Sequence changes in a nanobody modelled against a DUF2999 family protein

The target is a bacterial DUF2999 family protein, possibly one domain of it: MQDVGQMLKDMNLDVTKIQEIAAAAQGNPFAALSKMQELGISMETLQKLMGAVMANPQAFLDMATQAGVPSETLDSVKDQLKRFT
The starting design is a nanobody, with residues numbered sequentially along the chain: QVQLVESGGGLVQAGGSLRLSCAASGITISSVGMGWYRQAPGKERELVAGIESDDDSTYYADSVKGRFTISRDNAKNTVYLQMNSLKPEDTAVYYCAAIPFSGSKFFYWGQGTQVTVSS

The predicted pose of the binder on its target:
């Protein structure tokens, strides 16, 4: 949990940015990848984050809940993360 | 095991066209997302175009919309990027990516092909 939280802090990811990425992903997963890059997430950092999320998807979801991500957005993220489990 | 091999890069005058190809092996391109990224000197690798496995939905970066077209030939297991009306700003190494959105590996990358657009 703290490792994922620290990575998101280092990437300056907050609720607003998570919501923007989730909204983009509803239209097209490539749009979500583009939005992450627009928000300053380097490709190297993205690959590290996805590796950490796939190792512990629930920790990522718990952090997003604590950050105040709306339940509708969390449901969309949960569905996308099921692809990795 | 998964291998992506780009080809079709080269030197072209501004306003010209090139067609990039990405031949895949070890992965069936119709079952995964496929994309093209580019990396200019001193810049981060950026997404240029993508194509979905499900419904062939496409995505294009704003800087290439109307000029670039991504497509695929499932029978040849090959993805294409048709690049028209090229600009010097399009100069970069272009990388093919396979993006399964599943399993233990999020991206598979090719080695890249250089595209140089002279003014």
């Amino acid at each position: 949990m703290q490792d994922v939280g620290q990575m998101l802090k280092d990437m300056n990811l907050d609720v607003t940015k998570i919501q923007e990425i989730a909204a983009a992903a509803q239209g097209n997963p490539f749009a979500a990848l583009s939005k992450m890059q627009e928000l300053g997430i380097s490709m190297e950092t993205l690959q590290k984050l996805m590796g950490a999320v796939m190792a512990n998807p629930q920790a990522f979801l718990d952090m997003a809940t604590q950050a105040g991500v709306p339940s509708e957005t969390l449901d969309s993220v949960k569905d996308q993360l099921k692809r990795f489990t | 095991q998964v291998q992506l091999v780009e080809s079709g890069g080269g030197l072209v005058q501004a306003g010209g066209s090139l067609r990039l190809s990405c031949a895949a092996s070890g992965i069936t391109i119709s079952s995964v997302g496929m994309g093209w990224y580019r990396q200019a000197p001193g810049k981060e690798r950026e997404l240029v175009a993508g194509i979905e496995s499900d419904d062939d939905s496409t995505y294009y970066a704003d800087s290439v919309k109307g000029r670039f077209t991504i497509s695929r030939d499932n029978a040849k297991n090959t993805v294409y990027l048709q690049m028209n009306s090229l600009k010097p700003e399009d100069t970069a190494v272009y990388y093919c990516a396979a993006i399964p959105f599943s399993g233990s590996k999020f991206f598979y990358w090719g080695q890249g092909t250089q595209v140089t657009v002279s003014s």
All structures and binding outcomes described here are computed; the outcomes are plausible, but none has been measured.

The first variant carries the mutations G50K, Y59F, F101D and F107M, and is expected to be a much weaker binder than the starting design, which is kept. In the starting design, G50 in CDR2 only grazes the target's F30, while Y59, also in CDR2, packs against F30, A31 and S34 and hydrogen-bonds to S34. In CDR3, F101 lightly touches R83 and F84, and F107 sits against L33, M43, L46 and Q47. The variant has no reliable modelled pose, so its new contacts cannot be read. K50 may be part of the problem, since it puts a long, charged side chain where there was none, but the four mutations are not separated.

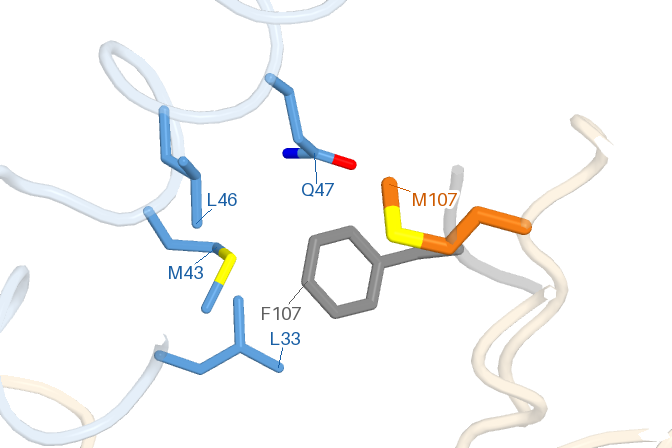
Close-up of F107M laid onto the earlier design's pose, with the old side chain gray, the new one orange, and the target's L33, M43, L46 and Q47 blue. The close-ups each come from a single predicted structure, whose polar contacts are dashed; some don't hold up in repeat predictions, and the text doesn't count them.

The next variant combines M34L, E52W and Y59T, and is predicted to be neutral, so the starting design remains the best design so far. M34, in CDR1, makes a slight contact with the target's F30, and L34 does the same. In CDR2, E52 packs against P29 and F30; W52 keeps both and adds R83. T59 gives up the contacts with S34 but still packs on F30 and A31, and hydrogen-bonds to N28. The binder's E44 also gains packing on S42. The gains and losses probably offset each other.

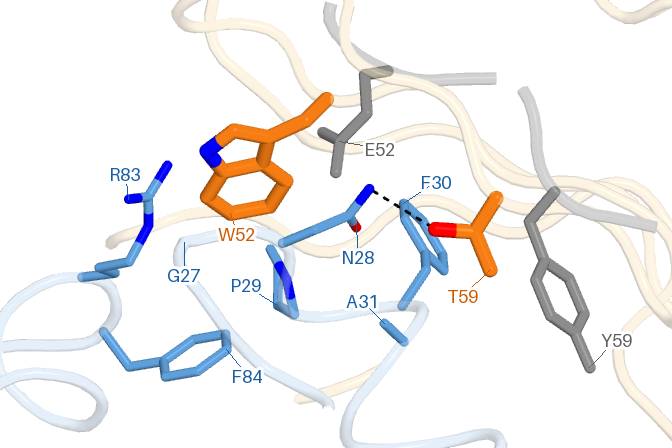
Close-up of E52W and Y59T with the target's G27, N28, P29, F30, A31, R83 and F84.

E52Q, I99L and P100K come next, again on the starting design. This variant is expected to be a stronger binder and becomes the best design so far. Q52 exchanges E52's packing on the target's P29 and F30 for packing on R83 and a side-chain hydrogen bond to the R83 backbone. In CDR3, L99 keeps I99's contact with F30 and adds F84, while K100 lightly touches F84 and T85, where P100 touched nothing. Elsewhere, the binder's D54 and D55 form salt bridges with R83, and E44 packs on S42. The new pairing of opposite charges at R83 plausibly helps, though no single mutation can be credited.

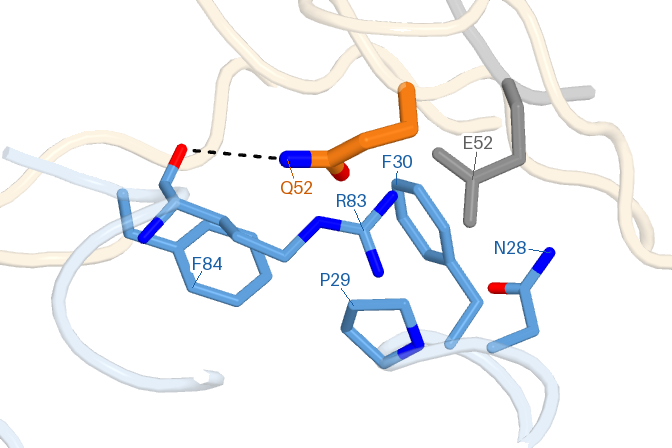
Close-up of E52Q with the target's N28, P29, F30, R83 and F84.

The following variant adds S53A, D54G and F101Y. It too is expected to be a stronger binder, and it is carried forward. In CDR2, A53 touches the target's R83 as lightly as S53 did, whereas G54 loses D54's salt bridge with R83, and the neighbouring Q52 no longer packs there. In CDR3, F101 packs on M50, M54, L81 and F84; Y101 packs on G51, M54 and A55 instead, keeping the backbone-to-backbone hydrogen bond with F84. These contacts do not clearly explain the gain. The salt bridge between the binder's D55 and R83 remains, which may make the loss at D54 affordable.

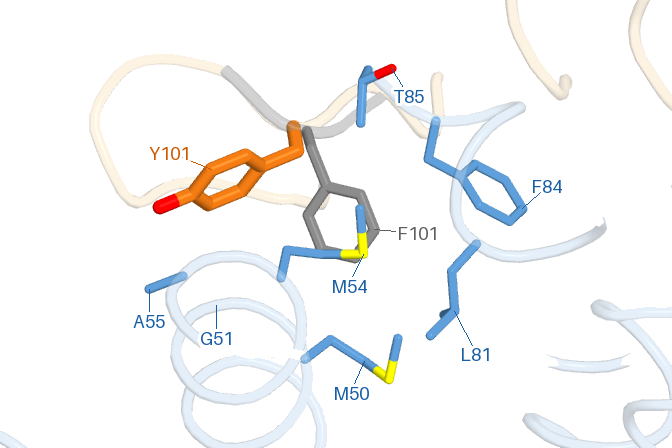
Close-up of F101Y with the target's M50, G51, M54, A55, L81, F84 and T85.

G50L and Y101L are then tried together, and the pair is predicted to be strongly deleterious; the best design so far stands. G50 had only a faint contact with the target's F30, while Y101 packed on G51, M54 and A55 and shared its backbone hydrogen bond with F84. No dependable pose is modelled for the variant. L50 adds bulk and L101 removes an aromatic ring; either could be harmful, and the pair does not show which.

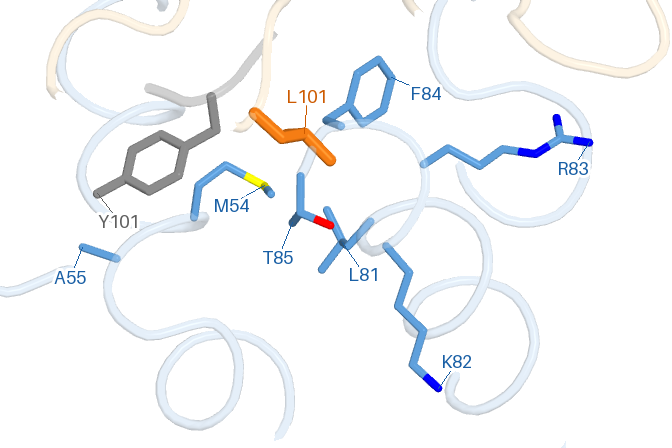
Close-up of Y101L laid onto the earlier design's pose, with the target's M54, A55, L81, K82, R83, F84 and T85.

The variant with L99Q and F106V, both in CDR3, is predicted to be neutral and is not carried forward. Q99 still packs on the target's F30 and F84, as L99 did. F106 packs on M50, M54 and F84, and the smaller V106 loses only M54. Around them, the binder's L47 gains a backbone hydrogen bond to Q37 and Q52 packs on N28 and R83, but E44 loses its hydrogen bond to the M43 backbone, Y101 leaves G51 and F107 leaves M43. The small gains and losses appear to balance.

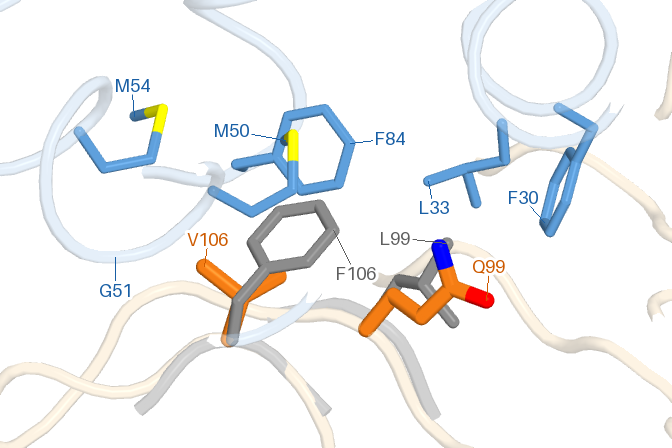
Close-up of F106V and L99Q with the target's F30, L33, M50, G51, M54 and F84.

With G33Q, Y101R and F106I, the variant is expected to be a weaker binder, and the best design so far is unchanged. Q33, in CDR1, packs on the target's F30, which G33 only brushed. I106 keeps all of F106's contacts. R101 retains M54 and the backbone hydrogen bond with F84 but loses G51 and A55. The binder's F107 also drops M43 and M50, while L47 gains a backbone hydrogen bond to Q37. A charged arginine is probably less at home than tyrosine beside M54 and A55, although the other mutations may contribute.

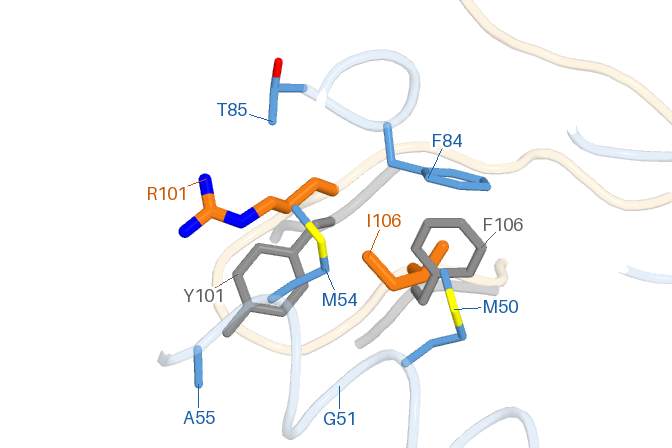
Close-up of Y101R and F106I with the target's M50, G51, M54, A55, F84 and T85.

S31Q and Y101W form the next variant, which is predicted to be neutral and is set aside. Q31, in CDR1, touches the target's R83 as lightly as S31 did. W101 reproduces Y101's packing on G51, M54 and A55 and its backbone hydrogen bond with F84. Tryptophan is also a large aromatic residue, which may be why the exchange costs nothing.

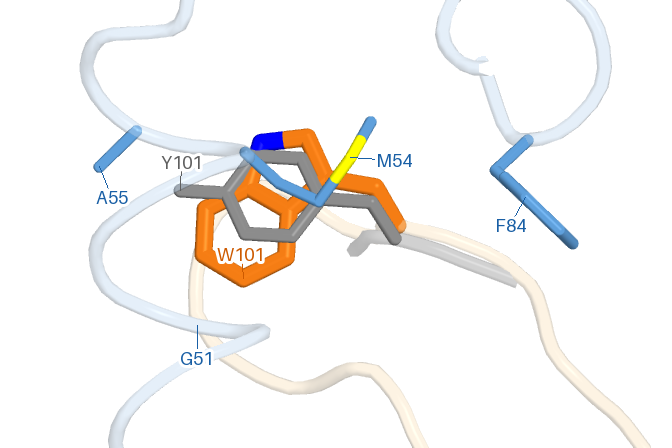
Close-up of Y101W with the target's G51, M54, A55 and F84.

Four mutations, M34I, Q52Y, A53E and D55A, make up the next variant. It is predicted to be neutral, so the best design so far stays in place. I34 keeps M34's slight contact with the target's F30. Q52 packs on P29 and F30, and Y52 adds R83 and F84. A55 loses D55's salt bridge with R83, but E53 makes a new one. The binder's L47 gains S34 and L99 gains L33, while F107 loses M43 and M50. One acidic residue seems able to stand in for the other opposite R83.

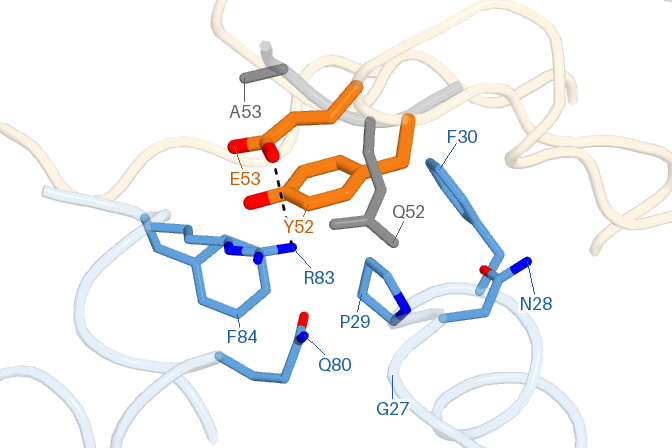
Close-up of Q52Y and A53E with the target's G27, N28, P29, F30, Q80, R83 and F84.

I51L, L99W and F106I are tested next, and together they are predicted to be strongly deleterious; nothing is carried forward. I51, in CDR2, only skims the target's F30, L99 packs on F30 and F84, and F106 packs on M50, M54 and F84. The variant's pose is too uncertain to show what replaces these contacts. The much larger W99 may crowd its surroundings, but the trial does not isolate it.

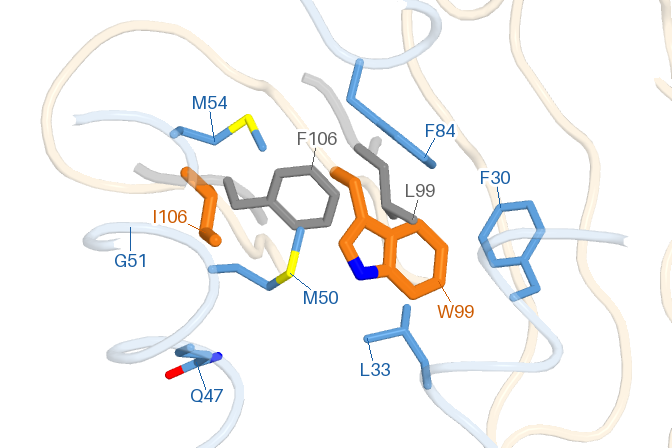
Close-up of F106I and L99W with the target's F30, L33, Q47, M50, G51, M54 and F84.

The variant with V32T and G54Y is expected to be a stronger binder, and it becomes the best design so far. Position 32, in CDR1, makes no steady contact with the target before or after. Y54, in CDR2, lightly touches the target's R83 and T85, which G54 did not reach, and the adjacent A53 gains a backbone hydrogen bond to R83. The larger side chain at position 54 may help through these contacts, though V32T cannot be ruled out as a contributor.

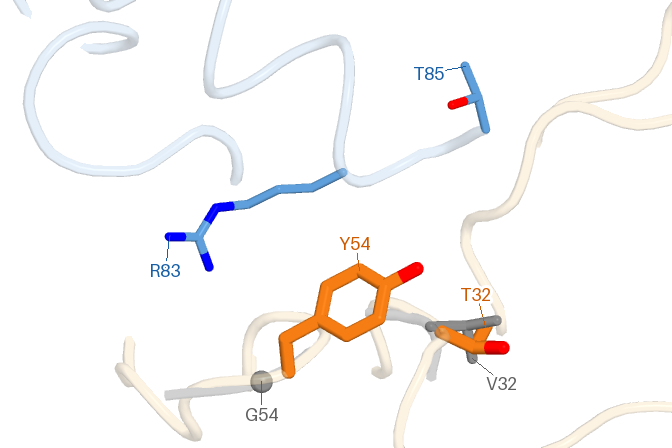
Close-up of G54Y and V32T with the target's R83 and T85.

G50L, Q52I and Y54F, all in CDR2, are predicted to be strongly deleterious together, and the best design so far is retained. L50 gains packing on the target's P29 and F30. Q52, by now packing on N28, P29, F30 and R83 and hydrogen-bonding to R83, gives way to I52, which packs only on P29. F54 loses Y54's light contacts. The binder's L47 gains L33 and Y59 gains N28 and P29, but E44 loses S42 and its hydrogen bond to the M43 backbone, and A53 loses its backbone bond to R83. Isoleucine's side chain cannot hydrogen-bond, which probably accounts for part of the loss.

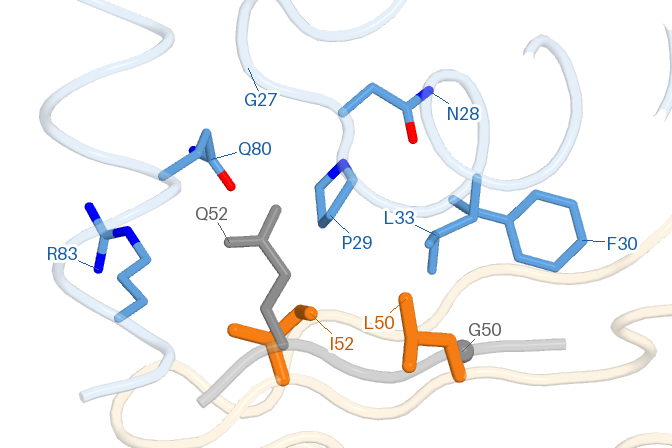
Close-up of Q52I and G50L with the target's G27, N28, P29, F30, L33, Q80 and R83.

S57N and G103N give a variant predicted to be neutral, and it is not adopted. S57, in CDR2, lightly touches the target's N28, and N57 adds only a similar touch on G27. Position 103, in CDR3, has no steady contact in either form. With so little changed at the interface, a neutral result is unsurprising.

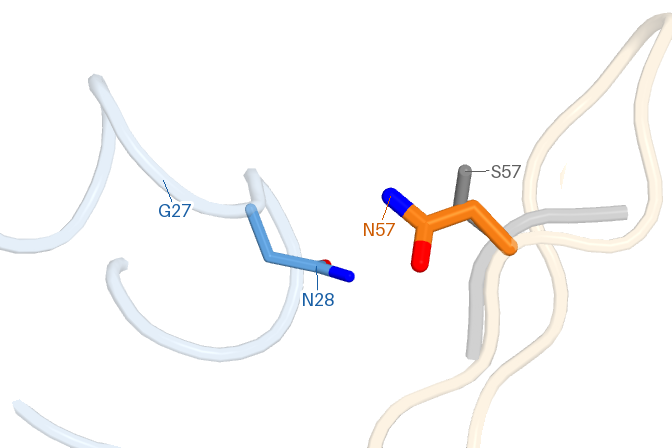
Close-up of S57N with the target's G27 and N28.

G33P, Q52E and G103N follow, and this variant is expected to be a weaker binder, leaving the best design so far as it was. P33 packs on the target's P29, F30 and F84, more than G33 offered. E52 keeps P29 and forms a salt bridge with R83, but D55 loses its own, and A53 loses its backbone hydrogen bond there. The binder's F107 also leaves M50. S57 gains a backbone hydrogen bond to N28, Y59 packs on N28, and L99 packs on L33. The acid at position 52 may merely compete with D55 for the same arginine.

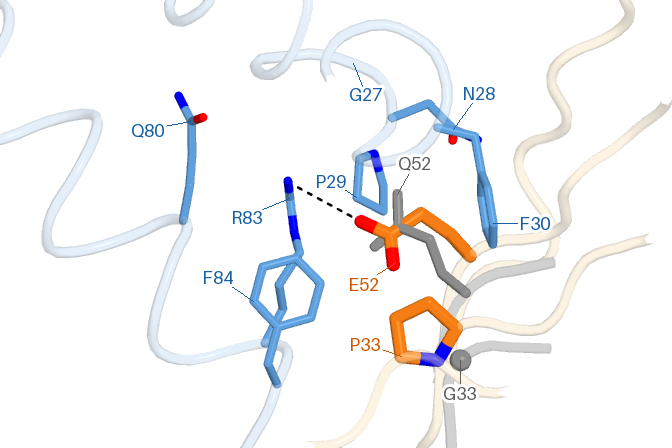
Close-up of Q52E and G33P with the target's G27, N28, P29, F30, Q80, R83 and F84.

G33Y, Y101M and F107S come next, and the combination is predicted to be strongly deleterious, so it is dropped. G33 barely meets the target's F30; Y101 packs on G51, M54 and A55 and shares a backbone hydrogen bond with F84; F107 packs on L33, M43, L46, Q47 and M50. No trustworthy pose shows the new contacts. Small, polar S107 is probably a poor substitute for phenylalanine among mostly hydrophobic residues, but the other two mutations may also do harm.

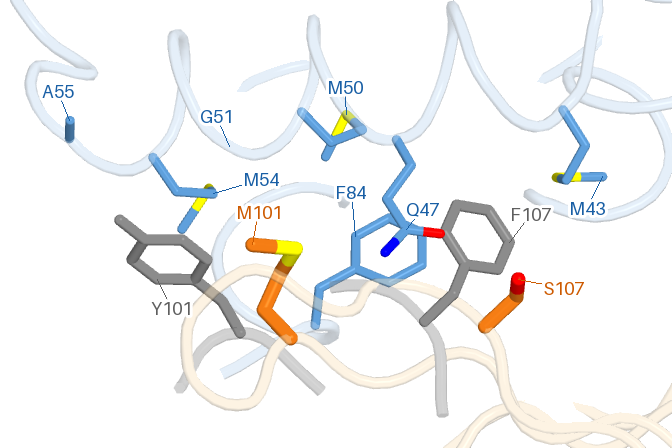
Close-up of Y101M and F107S with the target's M43, Q47, M50, G51, M54, A55 and F84.

The variant with G33P, S57N, S102R and S104G is expected to be a stronger binder and becomes the best design so far. P33 again packs on the target's P29, F30 and F84. N57 now hydrogen-bonds through its side chain to the backbones of Q26 and G27 and to N28, and through its own backbone to N28. R102 and G104, in CDR3, have no steady contact, like the serines they replace. The binder's Y37 gains F30, and Q52 trades its F30 packing and R83 hydrogen bond for hydrogen bonds to the G27 backbone and Q80; F107 loses M50. The polar contacts of N57 offer a likely reason, with P33 possibly contributing.

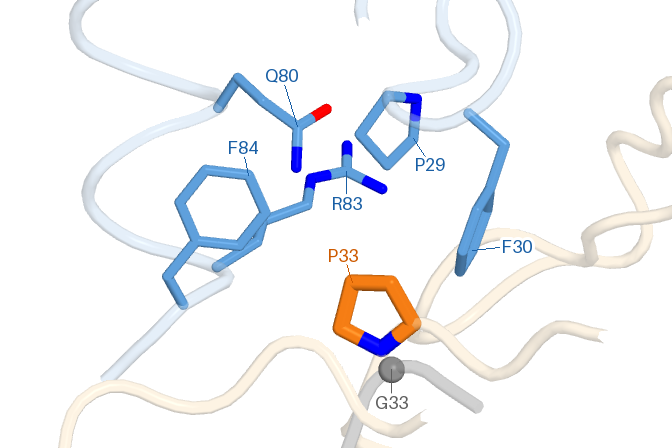
Close-up of G33P with the target's P29, F30, Q80, R83 and F84.

S30R, N57S and R102S are then introduced, the last two restoring earlier residues. This variant is expected to be a weaker binder and is not carried forward. Neither position 30, in CDR1, nor position 102 has a steady contact with the target in either form. S57 loses all of N57's hydrogen bonds and keeps only a light touch on N28. The binder's Y37 leaves F30, Y59 leaves N28, and F107 exchanges M43 for L46. Losing N57's hydrogen bonds is the likeliest cause, though the trial does not isolate it.

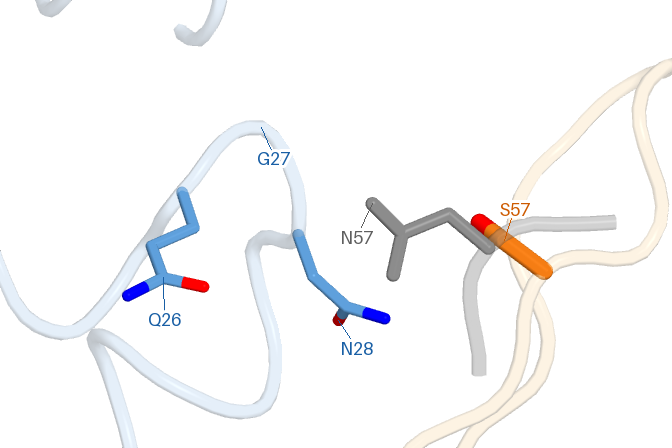
Close-up of N57S with the target's Q26, G27 and N28.

The overall best is therefore the variant that introduced G33P, S57N, S102R and S104G. It also carries V32T, E52Q, S53A, D54Y, I99L, P100K and F101Y relative to the starting design, and is expected to be a far stronger binder than that design.

The final sequence is: QVQLVESGGGLVQAGGSLRLSCAASGITISSTPMGWYRQAPGKERELVAGIQAYDDNTYYADSVKGRFTISRDNAKNTVYLQMNSLKPEDTAVYYCAALKYRGGKFFYWGQGTQVTVSS

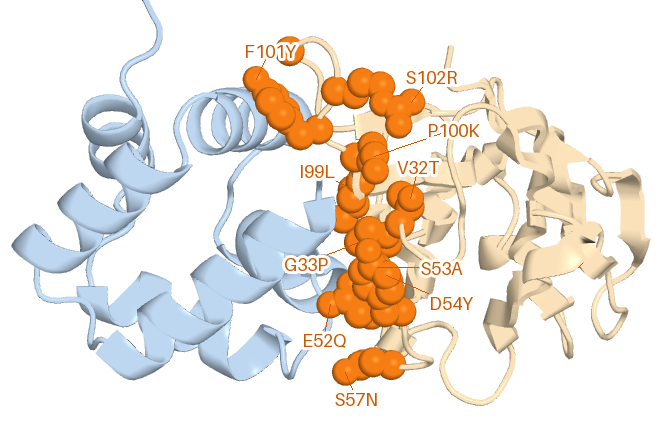
The whole final complex, with the target pale blue, the binder pale orange, and the side chains that differ from the start shown as orange spheres.

Taken together, the predictions favor a binder that covers the target's hydrophobic helix surfaces with CDR3 and meets its Q26–N28 loop and R83 with polar or acidic CDR2 residues. At position 101, a large aromatic looks best: Y and W are equivalent, while variants with R, L, M or D all fare worse. Phenylalanine at 107 is worth keeping, since the variants with M or S there are much weaker. Positions 99 and 106 are more tolerant, as Q99 and V106 together are neutral, but W99 appears only in a strongly deleterious combination.

In CDR2, glycine at 50 seems important: every variant with K or L there is strongly deleterious, though always alongside other mutations. Position 52 suits glutamine; W and Y occur in neutral variants, while I appears in a strongly deleterious one. An acid at 55, or possibly at 53, suits the positively charged R83. Asparagine at 57 is favored in the final setting, although it was neutral earlier, so its value seems to depend on its surroundings. Proline at 33 likewise appears in both a weaker and a stronger variant. The main things to avoid are bulk at 50, loss of the aromatic at 101, and small or polar replacements at 107. Because most mutations were tested in groups, these remain computed tendencies, not rules.